Q: The target is a CinA family protein from Aliikangiella: MQKIVSQLSVRLIFKQLKVATVESCTGGFIGKALTDQAGSSQWFAGGLITYTNESKTQLADVAPDLIEKYGAVSLEVADAMARGAQRHFPGCVSVAVTGVAGPDGGTPDKPVGTVCIATCLNGRVNAKKFLFEGNREQVRESTVDQALEMVLADIEKK

The starting design is a 64-residue minibinder: FEELMEEVKRRVPGLELTTENLRLLRRAYEIFRRSGEADALFMEAVLEQARELRDEARRRRARQ

Where does it sit?

A: Its second and third helices lie against a target helix bearing K3, S6, Q7, V10, R11, I13 and F14, and reach the target's Q16 and its stretch from Q37 to W43. All structures and binding outcomes here come from computation, not measurement.

Q: With the start as the template, what do binder mutations A28N and F32R do? A28 rests against target I13, and F32 against target V10 and W43.

A: The design is a poorer predicted binder. It has no reliable placement on the target. Polar side chains probably suit this hydrophobic patch badly, though either mutation could be responsible.

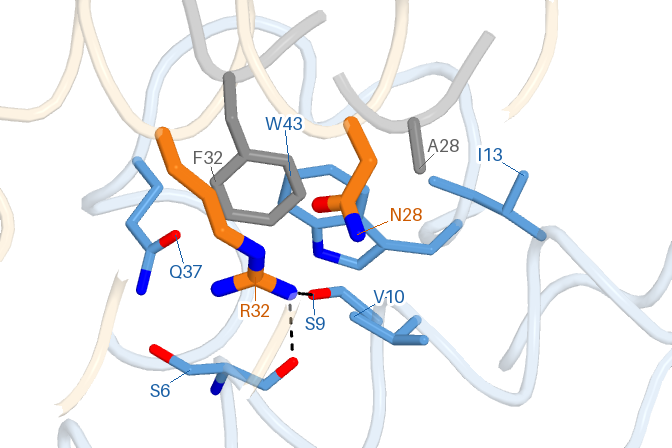
F32R and A28N, with old side chains gray, new ones orange, and target residues, including V10, I13 and W43, blue. Throughout, dashed lines are the polar contacts of just the one model drawn; the text follows the consensus of the predictions, so the two can differ.

Q: What about I31S with Q49E? I31 contacts target Q42, while Q49 lies against target V10 and F14 and hydrogen-bonds to R11.

A: That pair gives a poorer predicted binder. Its position is uncertain, but serine may cover too little surface, or glutamate may be costly to bury beside hydrophobic residues.

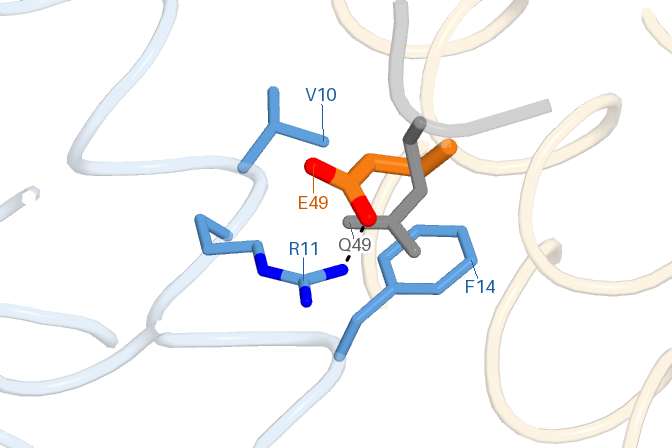
Q49E beside target V10, R11 and F14.

Q: Binder E20 only grazes target Q16. Does E20V matter?

A: Predicted binding is about the same. Valine makes no lasting contact, and binder R27 loses its hydrogen bond to target Q42 without evident cost. The template stays.

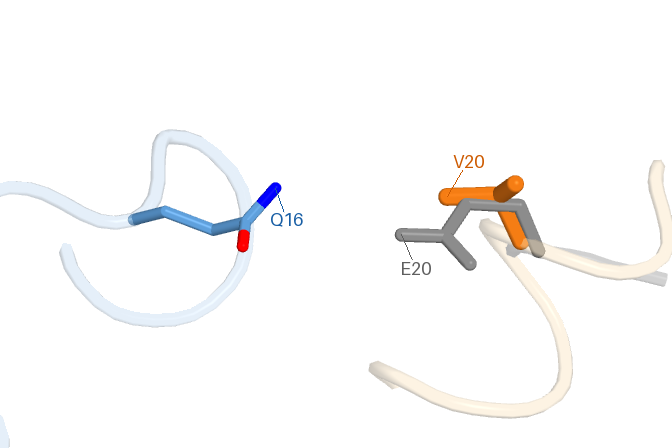
E20V near target Q16.

Q: And R27K, at the residue making that bond to target Q42?

A: This is a better predicted binder and becomes the template. Lysine keeps both the positive charge and the hydrogen bond, while binder S35 loses contact with target A38. The contacts do not explain the gain.

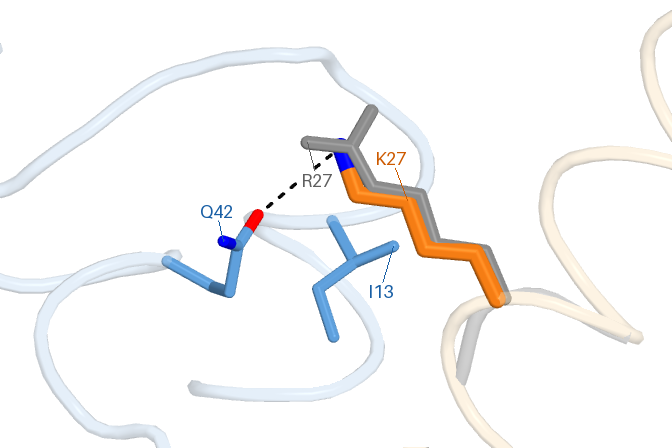
R27K with target I13 and Q42.

Q: Suppose K27A replaces that hydrogen-bonding lysine, and L24E replaces a leucine lying against target F14 and Q16?

A: The result is a far poorer predicted binder. No dependable arrangement emerges. Losing a hydrophobic contact and a hydrogen bond together is a plausible cause, but their shares cannot be separated here.

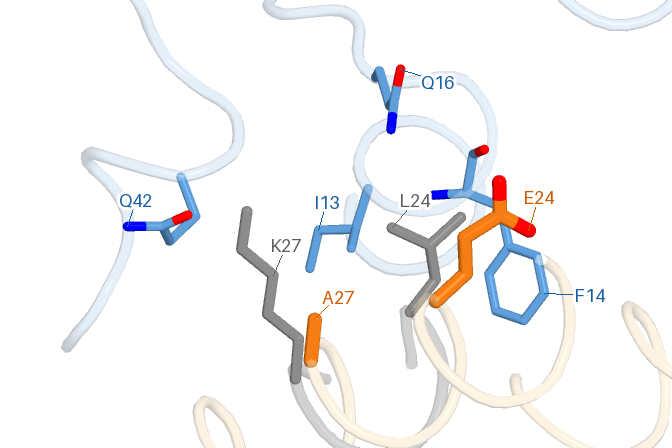
L24E and K27A with target I13, F14, Q16 and Q42.

Q: In the template, binder E44 just brushes target Q7. What does E44K do?

A: It makes a poorer predicted binder. The new lysine sits near target K3, suggesting repulsion between like charges. Binder E48 gains a hydrogen bond to target Q7, but binder N21 and A45 lose their contacts with target F14 and Q7, respectively.

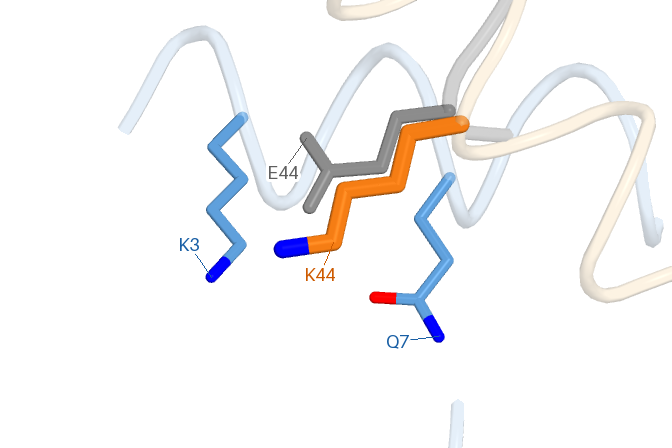
E44K near target K3 and Q7.

Q: And E44D, at the same glutamate beside target Q7?

A: It is a comparable predicted binder, so E44 stays. Aspartate forms a hydrogen bond involving backbone with target Q7. Charge seems to matter more here than length.

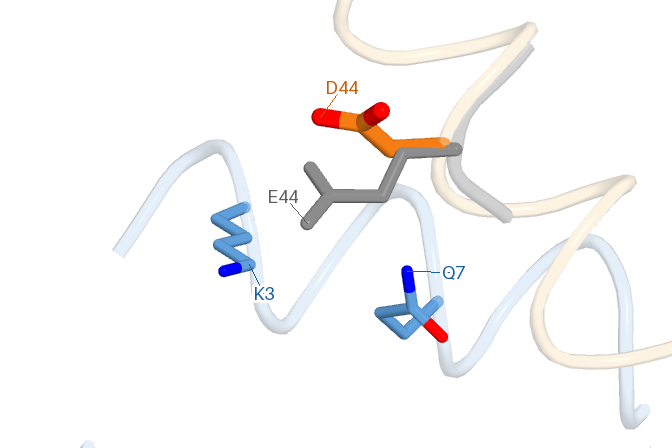
E44D near target K3 and Q7.

Q: Binder N21 and L25 both touch target F14. How do N21E and L25F fare?

A: Predicted binding is essentially unchanged, and neither is kept. The new phenylalanine still meets target F14, the glutamate hardly reaches it, and binder A28 loses contact with target I13. The larger ring brings no evident advantage in this pairing.

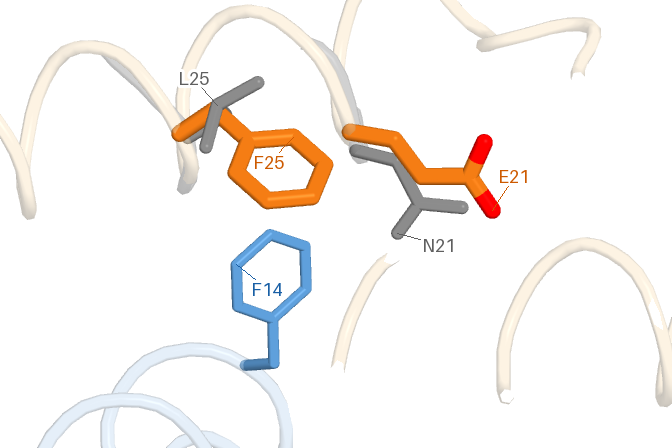
L25F and N21E around target F14.

Q: What of M5L in the first helix and A38D in a binder loop? Neither original residue has a steady target contact.

A: Together they give a better predicted binder, the new template. Neither new residue engages the target. Binder E37 gains a hydrogen bond to target S6, while binder F32 loses contact with target V10 and Q37. The effect may be indirect, and neither mutation can be credited alone.

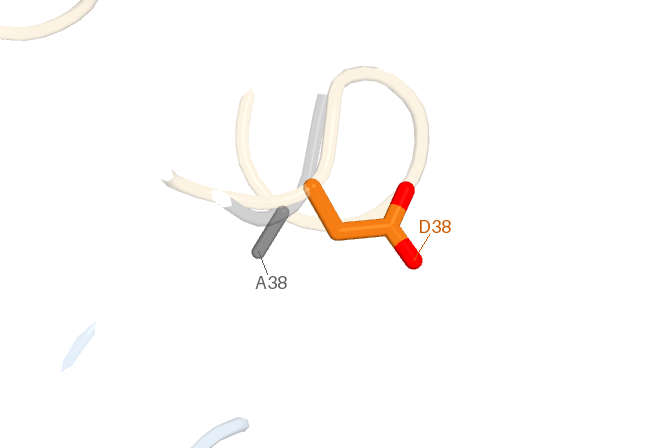
Binder mutation A38D, with no target residue close enough to draw.

Q: How about E48D with R63A? E48 leans on target Q7, and R63 has no regular partner on the target.

A: The design is a similar predicted binder and is not carried forward. D48 hydrogen-bonds to target Q7 and, through backbone, to target R11, while A63 stays uninvolved. New hydrogen bonds may simply repay the cost of displacing water.

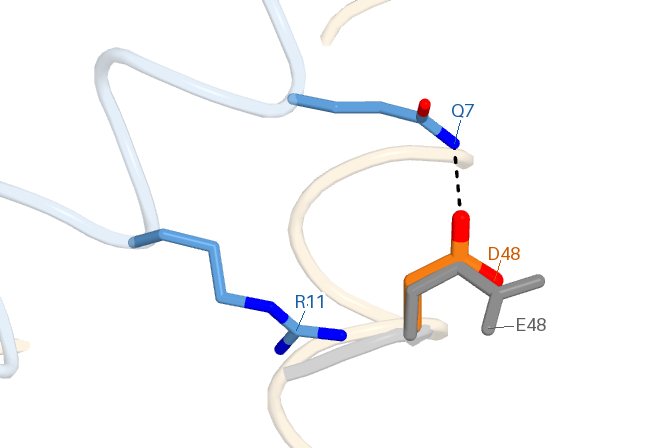
E48D with target Q7 and R11.

Q: Binder E37 hydrogen-bonds to target S6 and Q37, and binder A45 sits against target Q7 and V10. What happens with E37T and A45T?

A: A far poorer predicted binder results. T37 keeps only the bond to target Q37, T45 retains alanine's partners, and binder F32 gains contacts with target V10, Q37 and W43. Branched threonine may crowd position 45 or weaken its helix, though neither mutation is isolated.

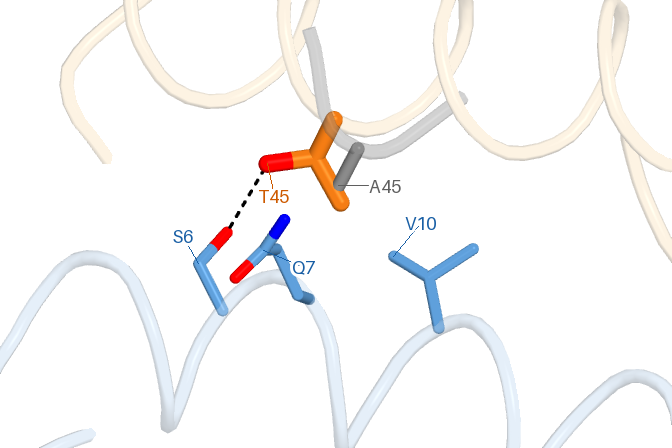
A45T with target S6, Q7 and V10.

Q: What if E37G removes that same hydrogen-bonding side chain, while E48D shortens the one on target Q7?

A: This design is a better predicted binder, and both mutations enter the template. G37 has no persistent target contact, and D48 again bonds to target Q7 and R11. Since E48D changes little alongside R63A, glycine may help by relaxing the loop, or the two may work together.

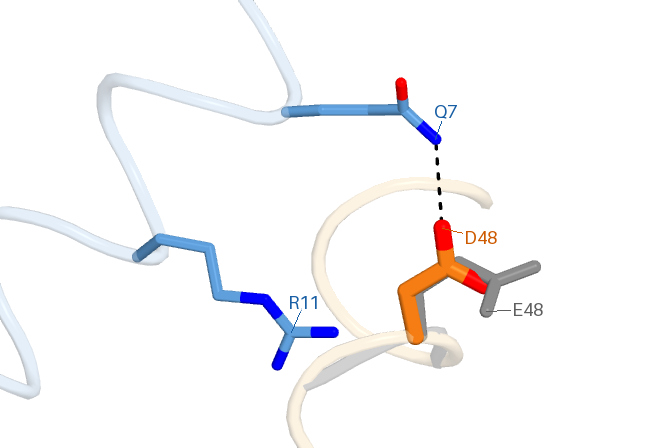
E48D beside target Q7 and R11.

Q: What does L24E do alone, at the leucine against target F14 and Q16?

A: It yields a far poorer predicted binder. Glutamate still meets target F14 but no longer Q16. Binder N21 and F42 lose their respective contacts with target F14 and V10, although binder K27 gains one with target I13. The aromatic ring of target F14 probably needs a hydrophobic neighbour here.

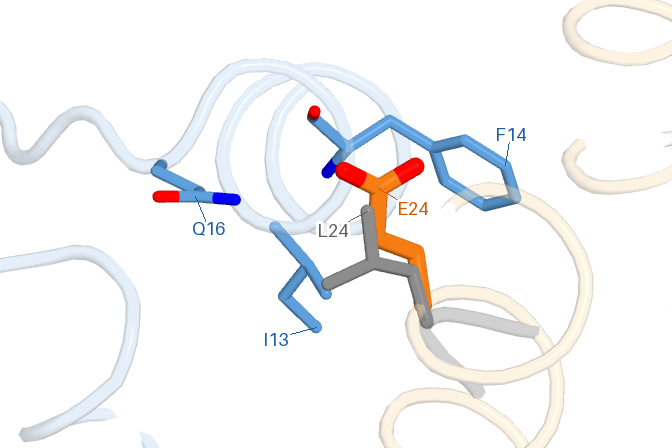
L24E with target I13, F14 and Q16.

Q: And A28G with R59W? A28 touches target I13, while R59 has no stable target contact.

A: The pair makes a much poorer predicted binder. Glycine scarcely reaches target I13, and tryptophan finds no partner. Losing alanine's methyl group could cost both packing and helix stability, though R59W may contribute.

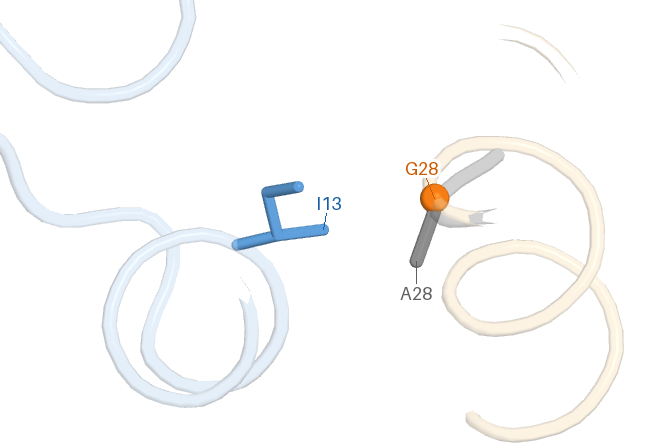
A28G beside target I13.

Q: In this template, neither binder L4 nor F32 contacts the target consistently. What comes of L4F and F32H?

A: They produce a better predicted binder, which becomes the template. F4 makes no steady contact, and H32 only skims target Q37. Histidine may suit that polar neighbour, or phenylalanine may improve the binder's own packing, but such sparse contacts settle nothing.

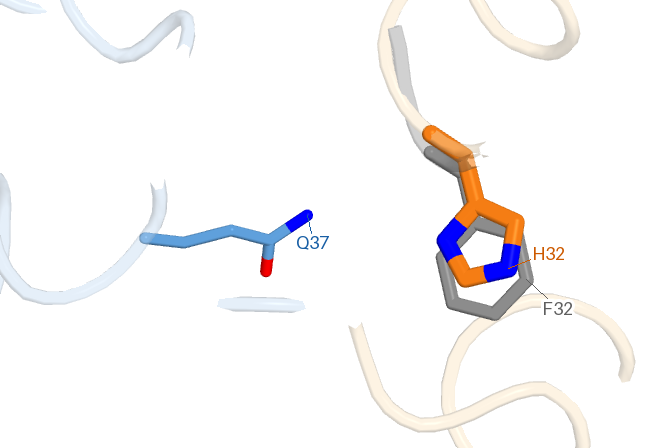
F32H near target Q37.

Q: Binder S35 now hydrogen-bonds to target Q37 and nestles against target Q37 and A38. How does S35V do?

A: It is a far poorer predicted binder. Valine keeps only the contact with target A38, and binder I31 loses touch with target W43. Serine's small size and hydrogen-bonding hydroxyl probably both suit this loop.

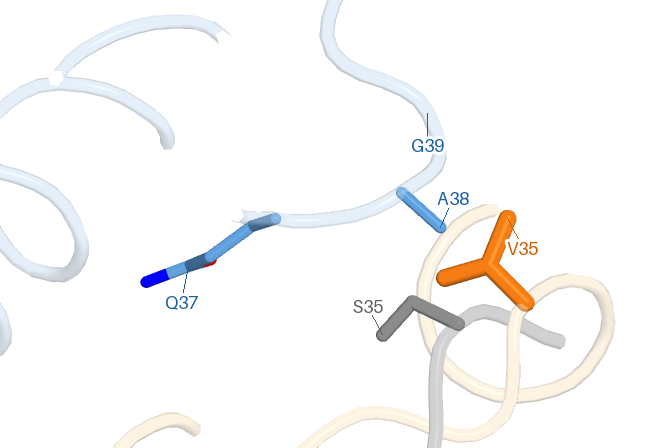
S35V with target Q37, A38 and G39.

Q: What about S35D at that serine, together with E20D? E20 now hydrogen-bonds to target Q16.

A: That design is a poorer predicted binder. D20 loses hold of target Q16, while D35 touches target A38 and bonds to the backbone of target G39 instead of to Q37. The new bond apparently fails to offset those lost, though either mutation could be at fault.

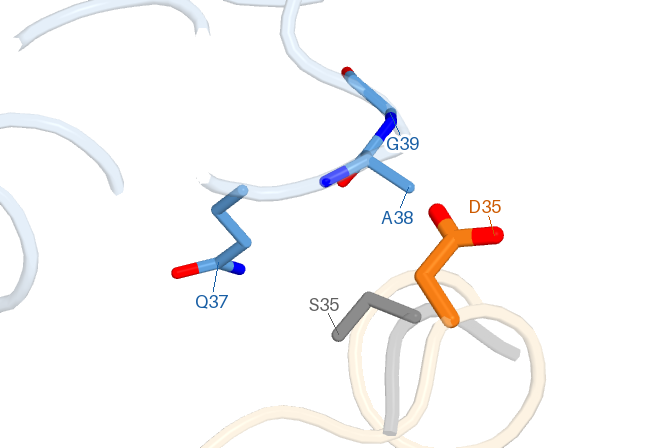
S35D with target Q37, A38 and G39.

Q: Which design is best overall?

A: The template carrying L4F, M5L, R27K, F32H, E37G, A38D and E48D. It is a far better predicted binder than the start, with a confidently modelled interface.

Its sequence is: FEEFLEEVKRRVPGLELTTENLRLLRKAYEIHRRSGGDDALFMEAVLDQARELRDEARRRRARQ

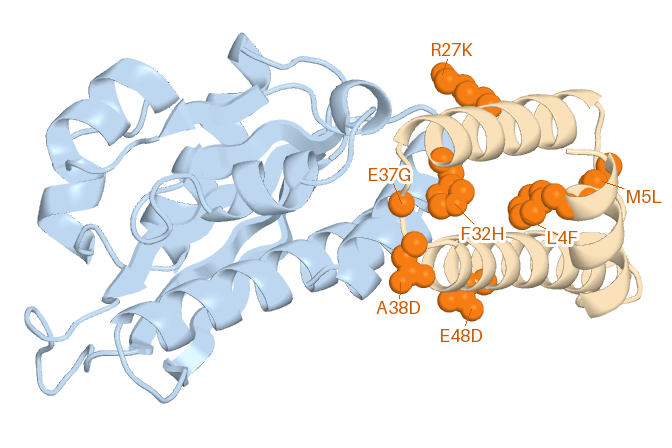
The final complex, with the target pale blue, the binder pale orange and side chains that differ from the start as orange spheres.

Q: What does this target want from a binder?

A: The predictions favor uncharged, largely hydrophobic cover for its helix. Binder N21, L24, L25, Q49 and L53 surround target F14, binder A28 meets target I13, and binder F42, A45 and Q49 cover target V10. The evidence is clearest for leucine at 24, while support for alanine at 28 and 45 comes from paired mutations.

Around that patch, they favor polar partners: binder S35 for target Q37, K27 for target Q42, D48 for target Q7 and R11, and an acidic residue at 44 for target K3. They disfavor glutamate at binder position 24, lysine at 44 and valine at 35, and, less certainly, glycine or asparagine at 28 and threonine at 45.